Researcher: The target is a bacterial acyl carrier protein: MTNLTRDDVLQTVRRLIVEVVGDDLDMTGPIELATSFGRDLELESIEFVALAEKLQQHYGDAVDFTAWLADKDLDEIIALTVGDLVEYIAACRS

The starting binder is a nanobody, numbered sequentially along its chain: QVQLVESGGGVVQAGGSLRLSCAASGSLSNSLELAWYRQAPGNVRRLVAAIDSFSGSINYEDSVRGRFTISRDNAENTVSLQMNSLKPEDTAIYYCNVFYIDKGLPRFTESWGQGTQVTVSS

The predicted pose of the binder on its target:
């Protein structure tokens, strides 16, 4: 059950990343759990915030991304991966 | 909530230089973006230069590229704008801007300084 939940979340995260970075996405490979938002996707701050807002809208009151991010230092935020995000969402939904 | 105070504005001859400084009341090390904007009389406020902390990119308005340099000093809690080869069209009020996550609310938050006047005479 936990793996299926994480797979569903991963697919949603992938879709919303594509929505945010559409024409600007310069990737040939898949978006994986180890993919970092800063290093691999090279998101600007506005794109990362847009992704967080889309995810907040999708999951509603089950999540609170600004509170989650507020607990982190900037270095931790810059180093976030898709997997970190998937684990947070899955934990909130359980 | 971060408060910002700009300084370093003034009157300068065309071709001259000025260095603007923006002092922050809190740490800038947690900012997502640091920027300078300017507003000429009768115009909208426009981006001049920005440091994006997430990507590491630095962006400049085309008209100032090669002449202006934005920098940050986390130890001093300042962001600066070095302005060289100044032109009359650079005359404006210059505003410091910080985009960050306010940990108390929490939410994505933007803070503005009160502005500093730069006047470039012919």

Where do they meet?

Modeller: On the target's helical residues around Ser45, Phe48, Val49, Thr66 to Ala70 and Leu74 to Ile78, plus the loop carrying Glu44. The nanobody's CDR1 and CDR2 meet the Ser45 region, while CDR3 lies along Val49 and Thr66 to Ala70. Every structure here, and every verdict on binding, is computed rather than measured. Each variant is compared with the reference, the best design so far.

Researcher: Does D52Q with S55W, both in CDR2, improve binding?

Modeller: No, a large regression is predicted. The binder's Asp52 and Ser55 hydrogen-bond to the target's Ser45 and Glu44, respectively. With both replaced, no reliable binding arrangement emerges, and their effects cannot be separated.

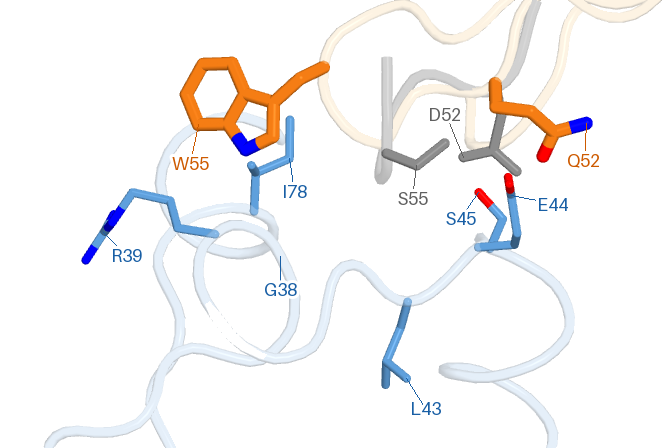
D52Q and S55W overlaid on the earlier pose near target Glu44 and Ser45, with old side chains gray, new ones orange and target residues blue. These views use one predicted model apiece and draw its polar contacts as dashes; the description keeps to bonds found in a majority of the models.

Researcher: Tell me what I101L, in CDR3, does to affinity.

Modeller: It raises predicted affinity and becomes the reference. Leucine keeps isoleucine's contacts with the target's Leu69 and Ala70 and adds Thr66, although the binder's Phe108 loses Leu69. Branching farther from the backbone may fit this surface better.

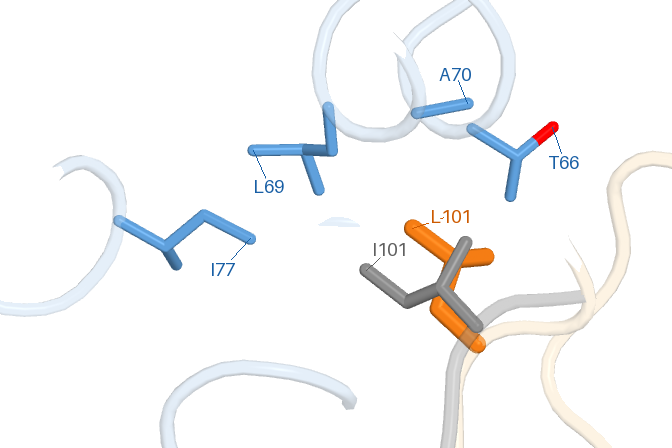
I101L beside target Thr66, Leu69 and Ala70.

Researcher: Is F54H with S57K, in CDR2, worse than the reference?

Modeller: Yes, far worse in the prediction. The binder's Phe54 fills a largely hydrophobic pocket lined by the target's Phe37, Gly38, Leu43, Phe48, Ile77 and Ile78; histidine retains only Phe48 and Ile77. Lys57 turns a hydrogen bond with target Glu44 into a salt bridge, while binder Ser55 loses its bond there. Poorer pocket filling is a plausible cause, though the substitutions come together.

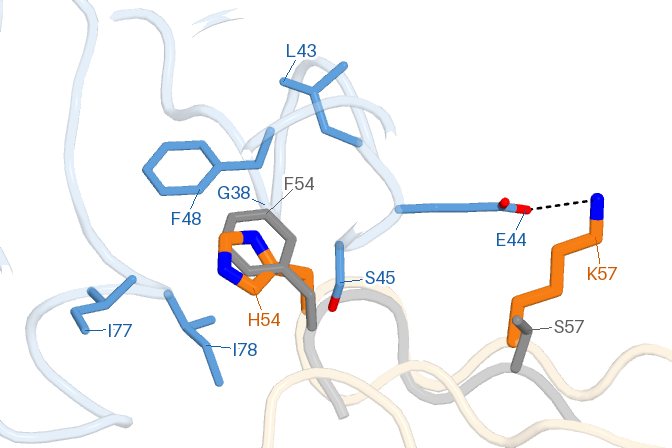
F54H and S57K with target Glu44, Phe48 and Ile77.

Researcher: Would K103I with P106N, in CDR3, be preferred over the reference?

Modeller: No, the reference is predicted to bind far better. Ile103 still touches the target's Ala70 but lacks lysine's hydrogen bond to the Lys72 backbone. Asn106 trades proline's packing against target Thr66, Ala67 and Ala70 for hydrogen bonds to Thr66. Either loss could matter, as could freeing a loop that proline stiffens.

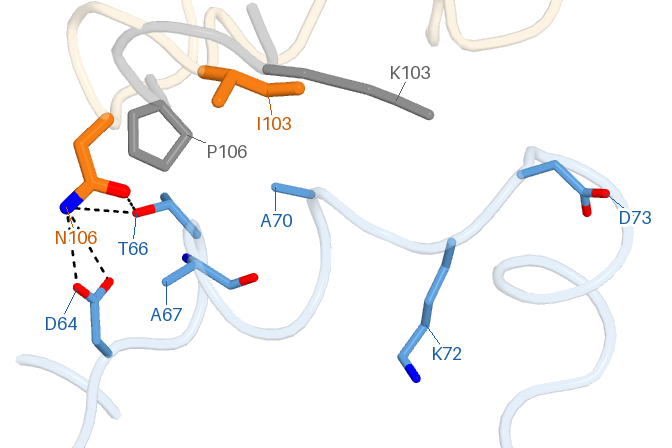
K103I and P106N near target Thr66, Ala67, Ala70 and Lys72.

Researcher: What happens when the binder carries D52W?

Modeller: Predicted binding deteriorates sharply. Tryptophan removes a like-charge pairing with the target's Glu44 and bonds to the Leu43 backbone, but forfeits aspartate's hydrogen bonds to the side chain and backbone of Ser45. The binder's Phe54 also loses part of its packing. Those bonds seem to outweigh any repulsion.

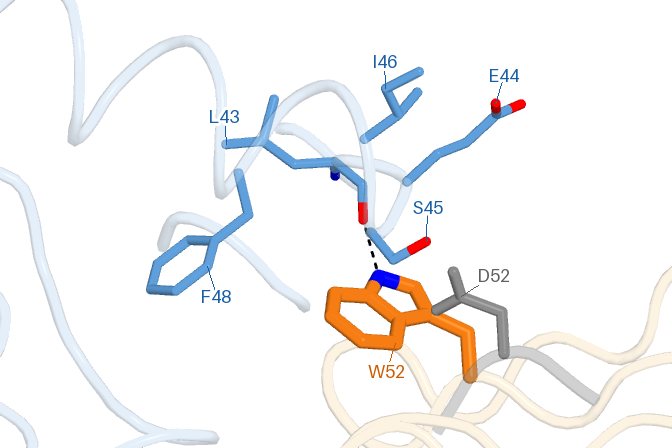
D52W beside target Leu43, Glu44 and Ser45.

Researcher: Does E33I, in CDR1, represent an improvement?

Modeller: Yes, a predicted improvement, and it is carried forward. Glutamate makes no lasting contact, whereas isoleucine rests against the target's Ser45 and Ile46. It probably helps by covering a hydrophobic spot, and perhaps by removing negative charge near an acidic target.

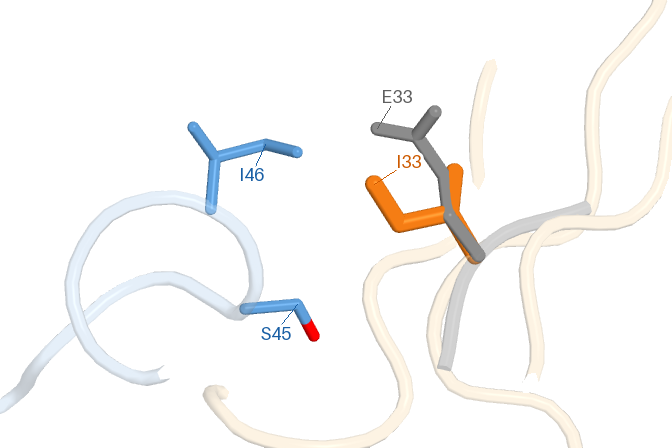
E33I next to target Ser45 and Ile46.

Researcher: Tell me what F54L does to affinity.

Modeller: It leaves predicted affinity about unchanged, so the reference stays. Leucine loses the target's Phe37 and Gly38 but keeps Leu43, Ser45, Phe48, Ile77 and Ile78, and binder Ser53 now touches target Leu74. The pocket apparently needs no aromatic ring.

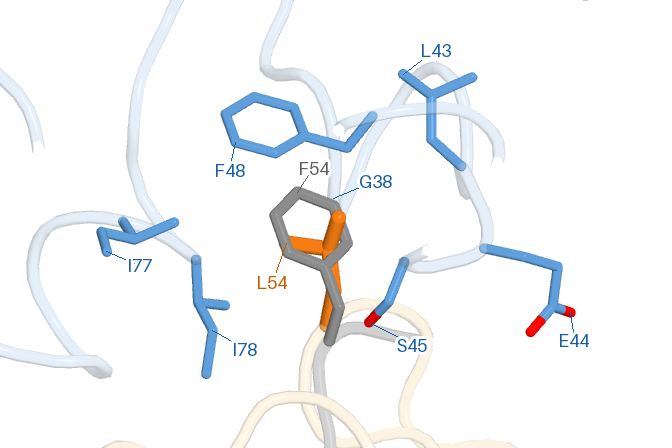
F54L among target Leu43, Phe48, Ile77 and Ile78.

Researcher: Is D102N, in CDR3, worse than the reference?

Modeller: No, they're predicted to be comparable, and it is not adopted. Neither side chain engages the target consistently, so this charge seems to matter little.

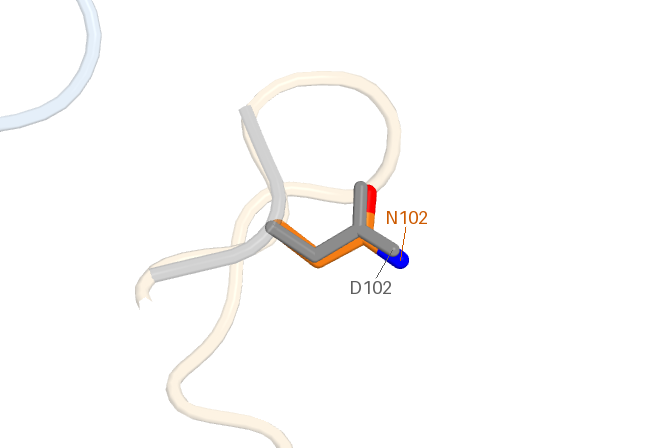
D102N, with no target residue close enough to draw.

Researcher: Would L32I, in CDR1, be preferred?

Modeller: No, the reference binds far better in the prediction. The binder's Leu32 hydrogen-bonds to the target's Ser45 through its backbone. Isoleucine only grazes Ser45, and neighbouring Ile33 loses target Ile46. The side chain may set the loop's shape, and with it the backbone's position.

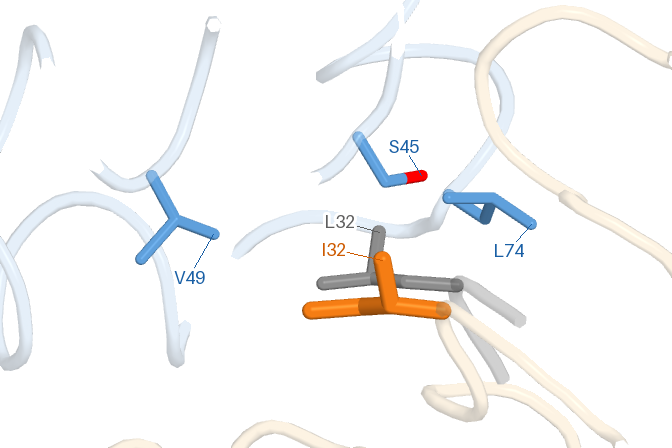
L32I near target Ser45, Val49 and Leu74.

Researcher: What happens with S55L?

Modeller: Binding is expected to stay level, and the reference stands. Leucine exchanges serine's hydrogen bond to the target's Glu44 for packing against Glu42 and Glu44, and binder Ser57 loses its Glu44 bond too. Either those bonds are worth little or the packing compensates.

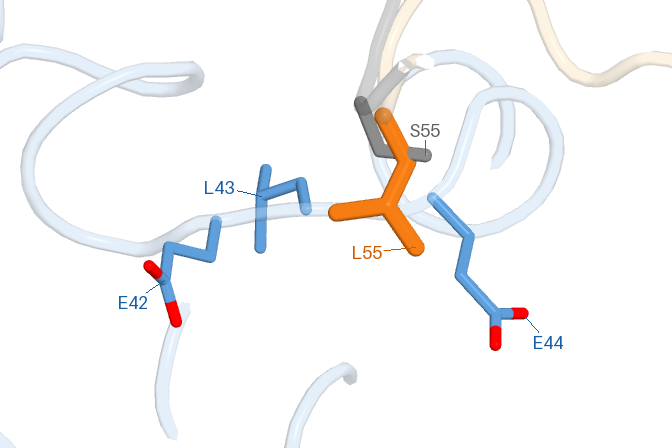
S55L beside target Glu42, Leu43 and Glu44.

Researcher: Does N30I, in CDR1, together with F54L improve binding?

Modeller: Yes, the pair is predicted to improve it and becomes the reference. The binder's Asn30 only brushes the target's Leu74, while isoleucine lies against both Leu74 and Ile77. Leu54 holds the pocket apart from Phe37, and binder Ser53 again reaches Leu74. Since F54L alone is neutral, the gain probably comes from Ile30's hydrophobic contacts, possibly in cooperation with Leu54.

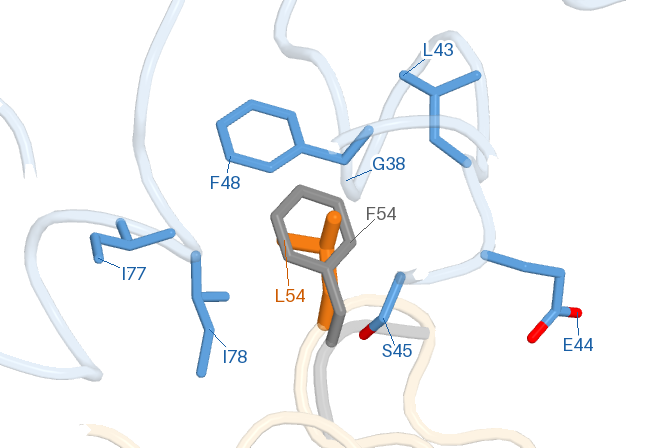
F54L with target Gly38, Leu43, Phe48, Ile77 and Ile78.

Researcher: Tell me what L101V does to affinity.

Modeller: It lowers predicted affinity. Valine keeps the target's Ala70 but loses Thr66 and Leu69, and binder Lys103 loses its bond to the target's Lys72 backbone. The binder's Pro106 and Phe108 gain contacts, apparently without making up the difference. Valine seems too short for this stretch.

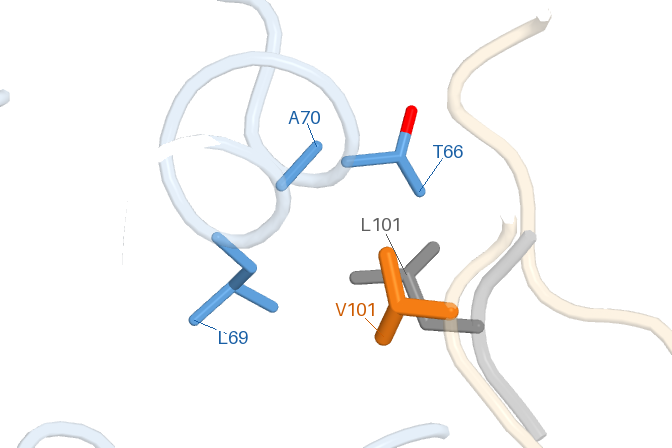
L101V facing target Thr66, Leu69 and Ala70.

Researcher: Is L54H with S57I worse than the reference?

Modeller: Yes, predicted binding is much worse. His54 bonds to the target's Leu43 backbone and reaches Phe37, but gives up packing with Gly38, Leu43 and Ile78. Ile57 cannot reproduce serine's bond to target Glu44. The binder shifts, with Ser55 and Leu101 losing contacts too. A polar ring in the pocket is again a suspect, though not tested alone.

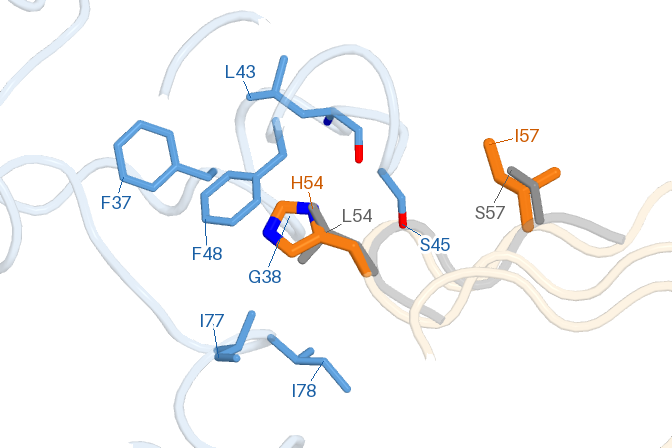
L54H and S57I with target Phe37, Leu43, Phe48 and Ile77.

Researcher: Would D52G with L101Y be preferred?

Modeller: No, the prediction strongly favors the reference, and the variant has no dependable placement on the target. Glycine has no side chain to bond with the target's Ser45, and tyrosine may be too bulky for leucine's place by Thr66, Leu69 and Ala70. Either could be responsible.

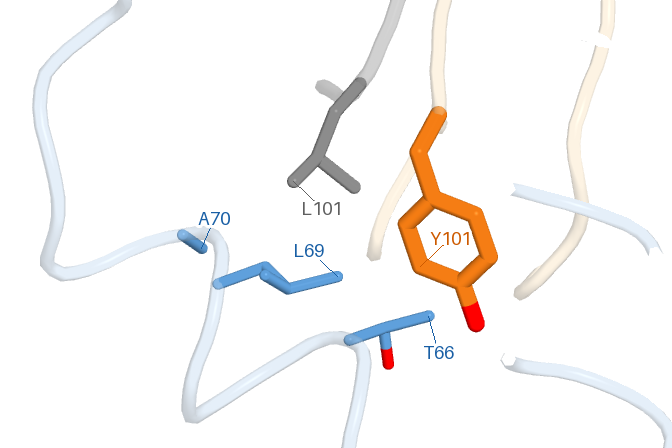
L101Y overlaid on the earlier pose beside target Thr66, Leu69 and Ala70.

Researcher: What happens when the binder carries I33D?

Modeller: Binding is predicted to deteriorate. Isoleucine's contacts with the target's Ser45 and Ile46 vanish, while binder Ser55 loses target Glu44 and Leu101 loses Thr66. Aspartate, like the original glutamate, finds no lasting partner, which suggests this position suits a hydrophobic residue better than an acid.

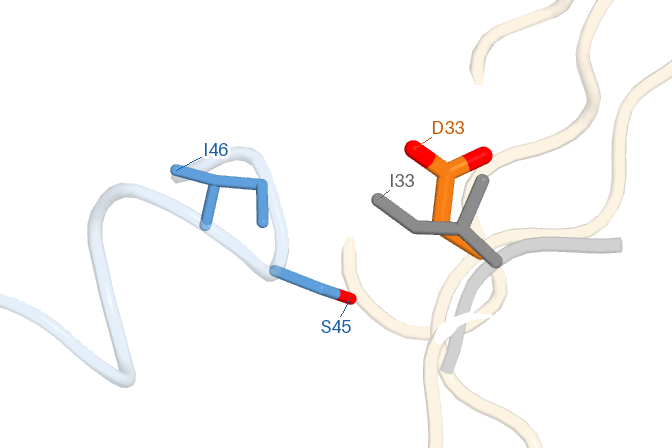
I33D near target Ser45 and Ile46.

Researcher: Does D52F represent an improvement?

Modeller: No, a large predicted regression, with no trustworthy model of the complex. Phenylalanine cannot make aspartate's hydrogen bonds to the target's Ser45. As with tryptophan, losing them is a likely cause, and bulk may add to it.

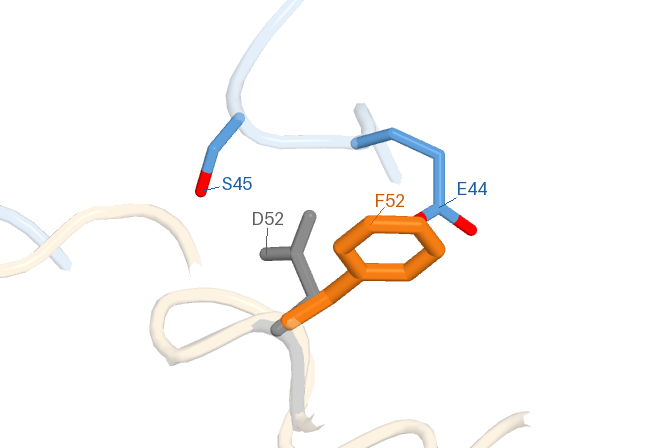
D52F overlaid on the earlier pose by target Glu44 and Ser45.

Researcher: Tell me what S57A does to affinity.

Modeller: Predicted affinity is essentially unchanged, so the reference keeps serine. Alanine drops the hydrogen bond to the target's Glu44, and binder Ser55 lets go of Glu44 as well. These bonds look dispensable, which points toward His54 in the pairs that changed positions 54 and 57, although larger residues at 57 could carry their own cost.

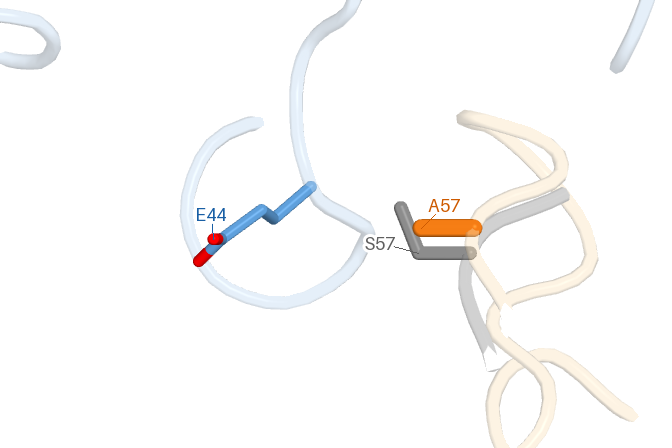
S57A near target Glu44.

Researcher: Is L32Y worse than the reference?

Modeller: Yes, far worse as modelled. The backbone bond to the target's Ser45 disappears, tyrosine finds no stable contact, and the nanobody sits differently. As with isoleucine, a different side-chain shape may displace the loop, though the contacts don't show how.

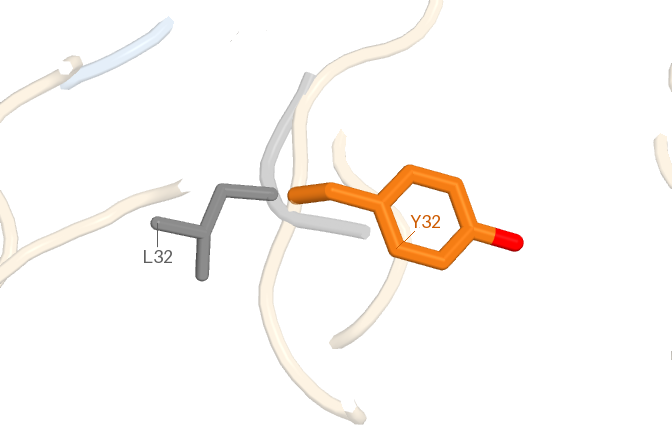
L32Y with the old binder laid onto the new pose and no target residue close enough to draw.

Researcher: Would L54K be preferred?

Modeller: No, the reference is predicted to bind far better, and the variant yields no convincing complex. Occupying leucine's place would bury a charge among the target's Leu43, Phe48, Ile77 and Ile78, which is probably too costly.

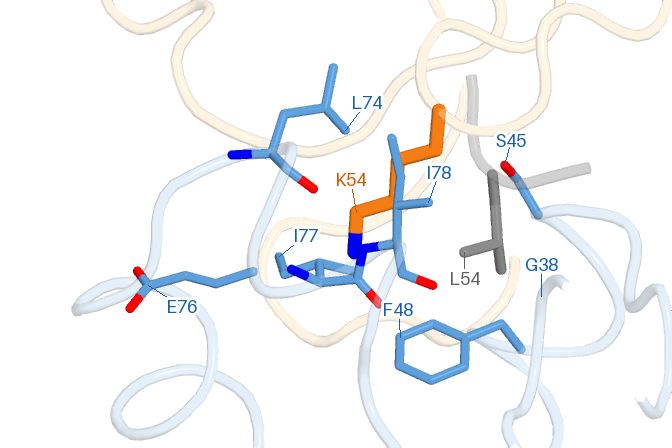
L54K overlaid on the earlier pose among target Phe48, Ile77 and Ile78.

Researcher: Which design is best overall?

Modeller: The one carrying N30I, E33I, F54L and I101L, which has a confidently modelled interface and far better predicted binding than the start: QVQLVESGGGVVQAGGSLRLSCAASGSLSISLILAWYRQAPGNVRRLVAAIDSLSGSINYEDSVRGRFTISRDNAENTVSLQMNSLKPEDTAIYYCNVFYLDKGLPRFTESWGQGTQVTVSS

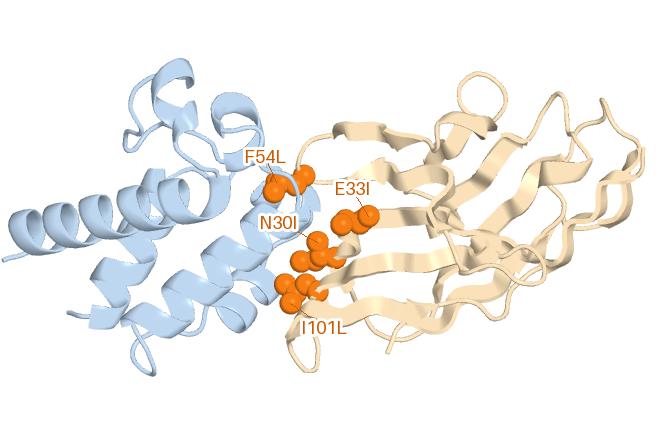
The final complex, with the target pale blue, the binder pale orange and side chains that differ from the start as orange spheres.

Researcher: What does this target want from a binder?

Modeller: The predictions favor hydrophobic packing around a precise polar anchor. The anchor is the target's Ser45, held by the binder's Asp52 side chain and Leu32 backbone, so both residues are best kept. Binder position 54 suits leucine or phenylalanine in the pocket formed by target Leu43, Phe48, Ile77 and Ile78. Isoleucine is favored at binder position 30, against target Leu74 and Ile77, and at 33, against Ile46. At binder position 101, leucine spans target Thr66, Leu69 and Ala70 better than isoleucine or valine. The binder's Lys103 and Pro106 are worth keeping, though tested only together, while positions 55, 57 and 102 tolerate some change. The predictions argue against charge and probably histidine at 54, acids at 33, aromatic rings at 32 or 52, and giving up the bonds to Ser45 to escape the like charge of Glu44.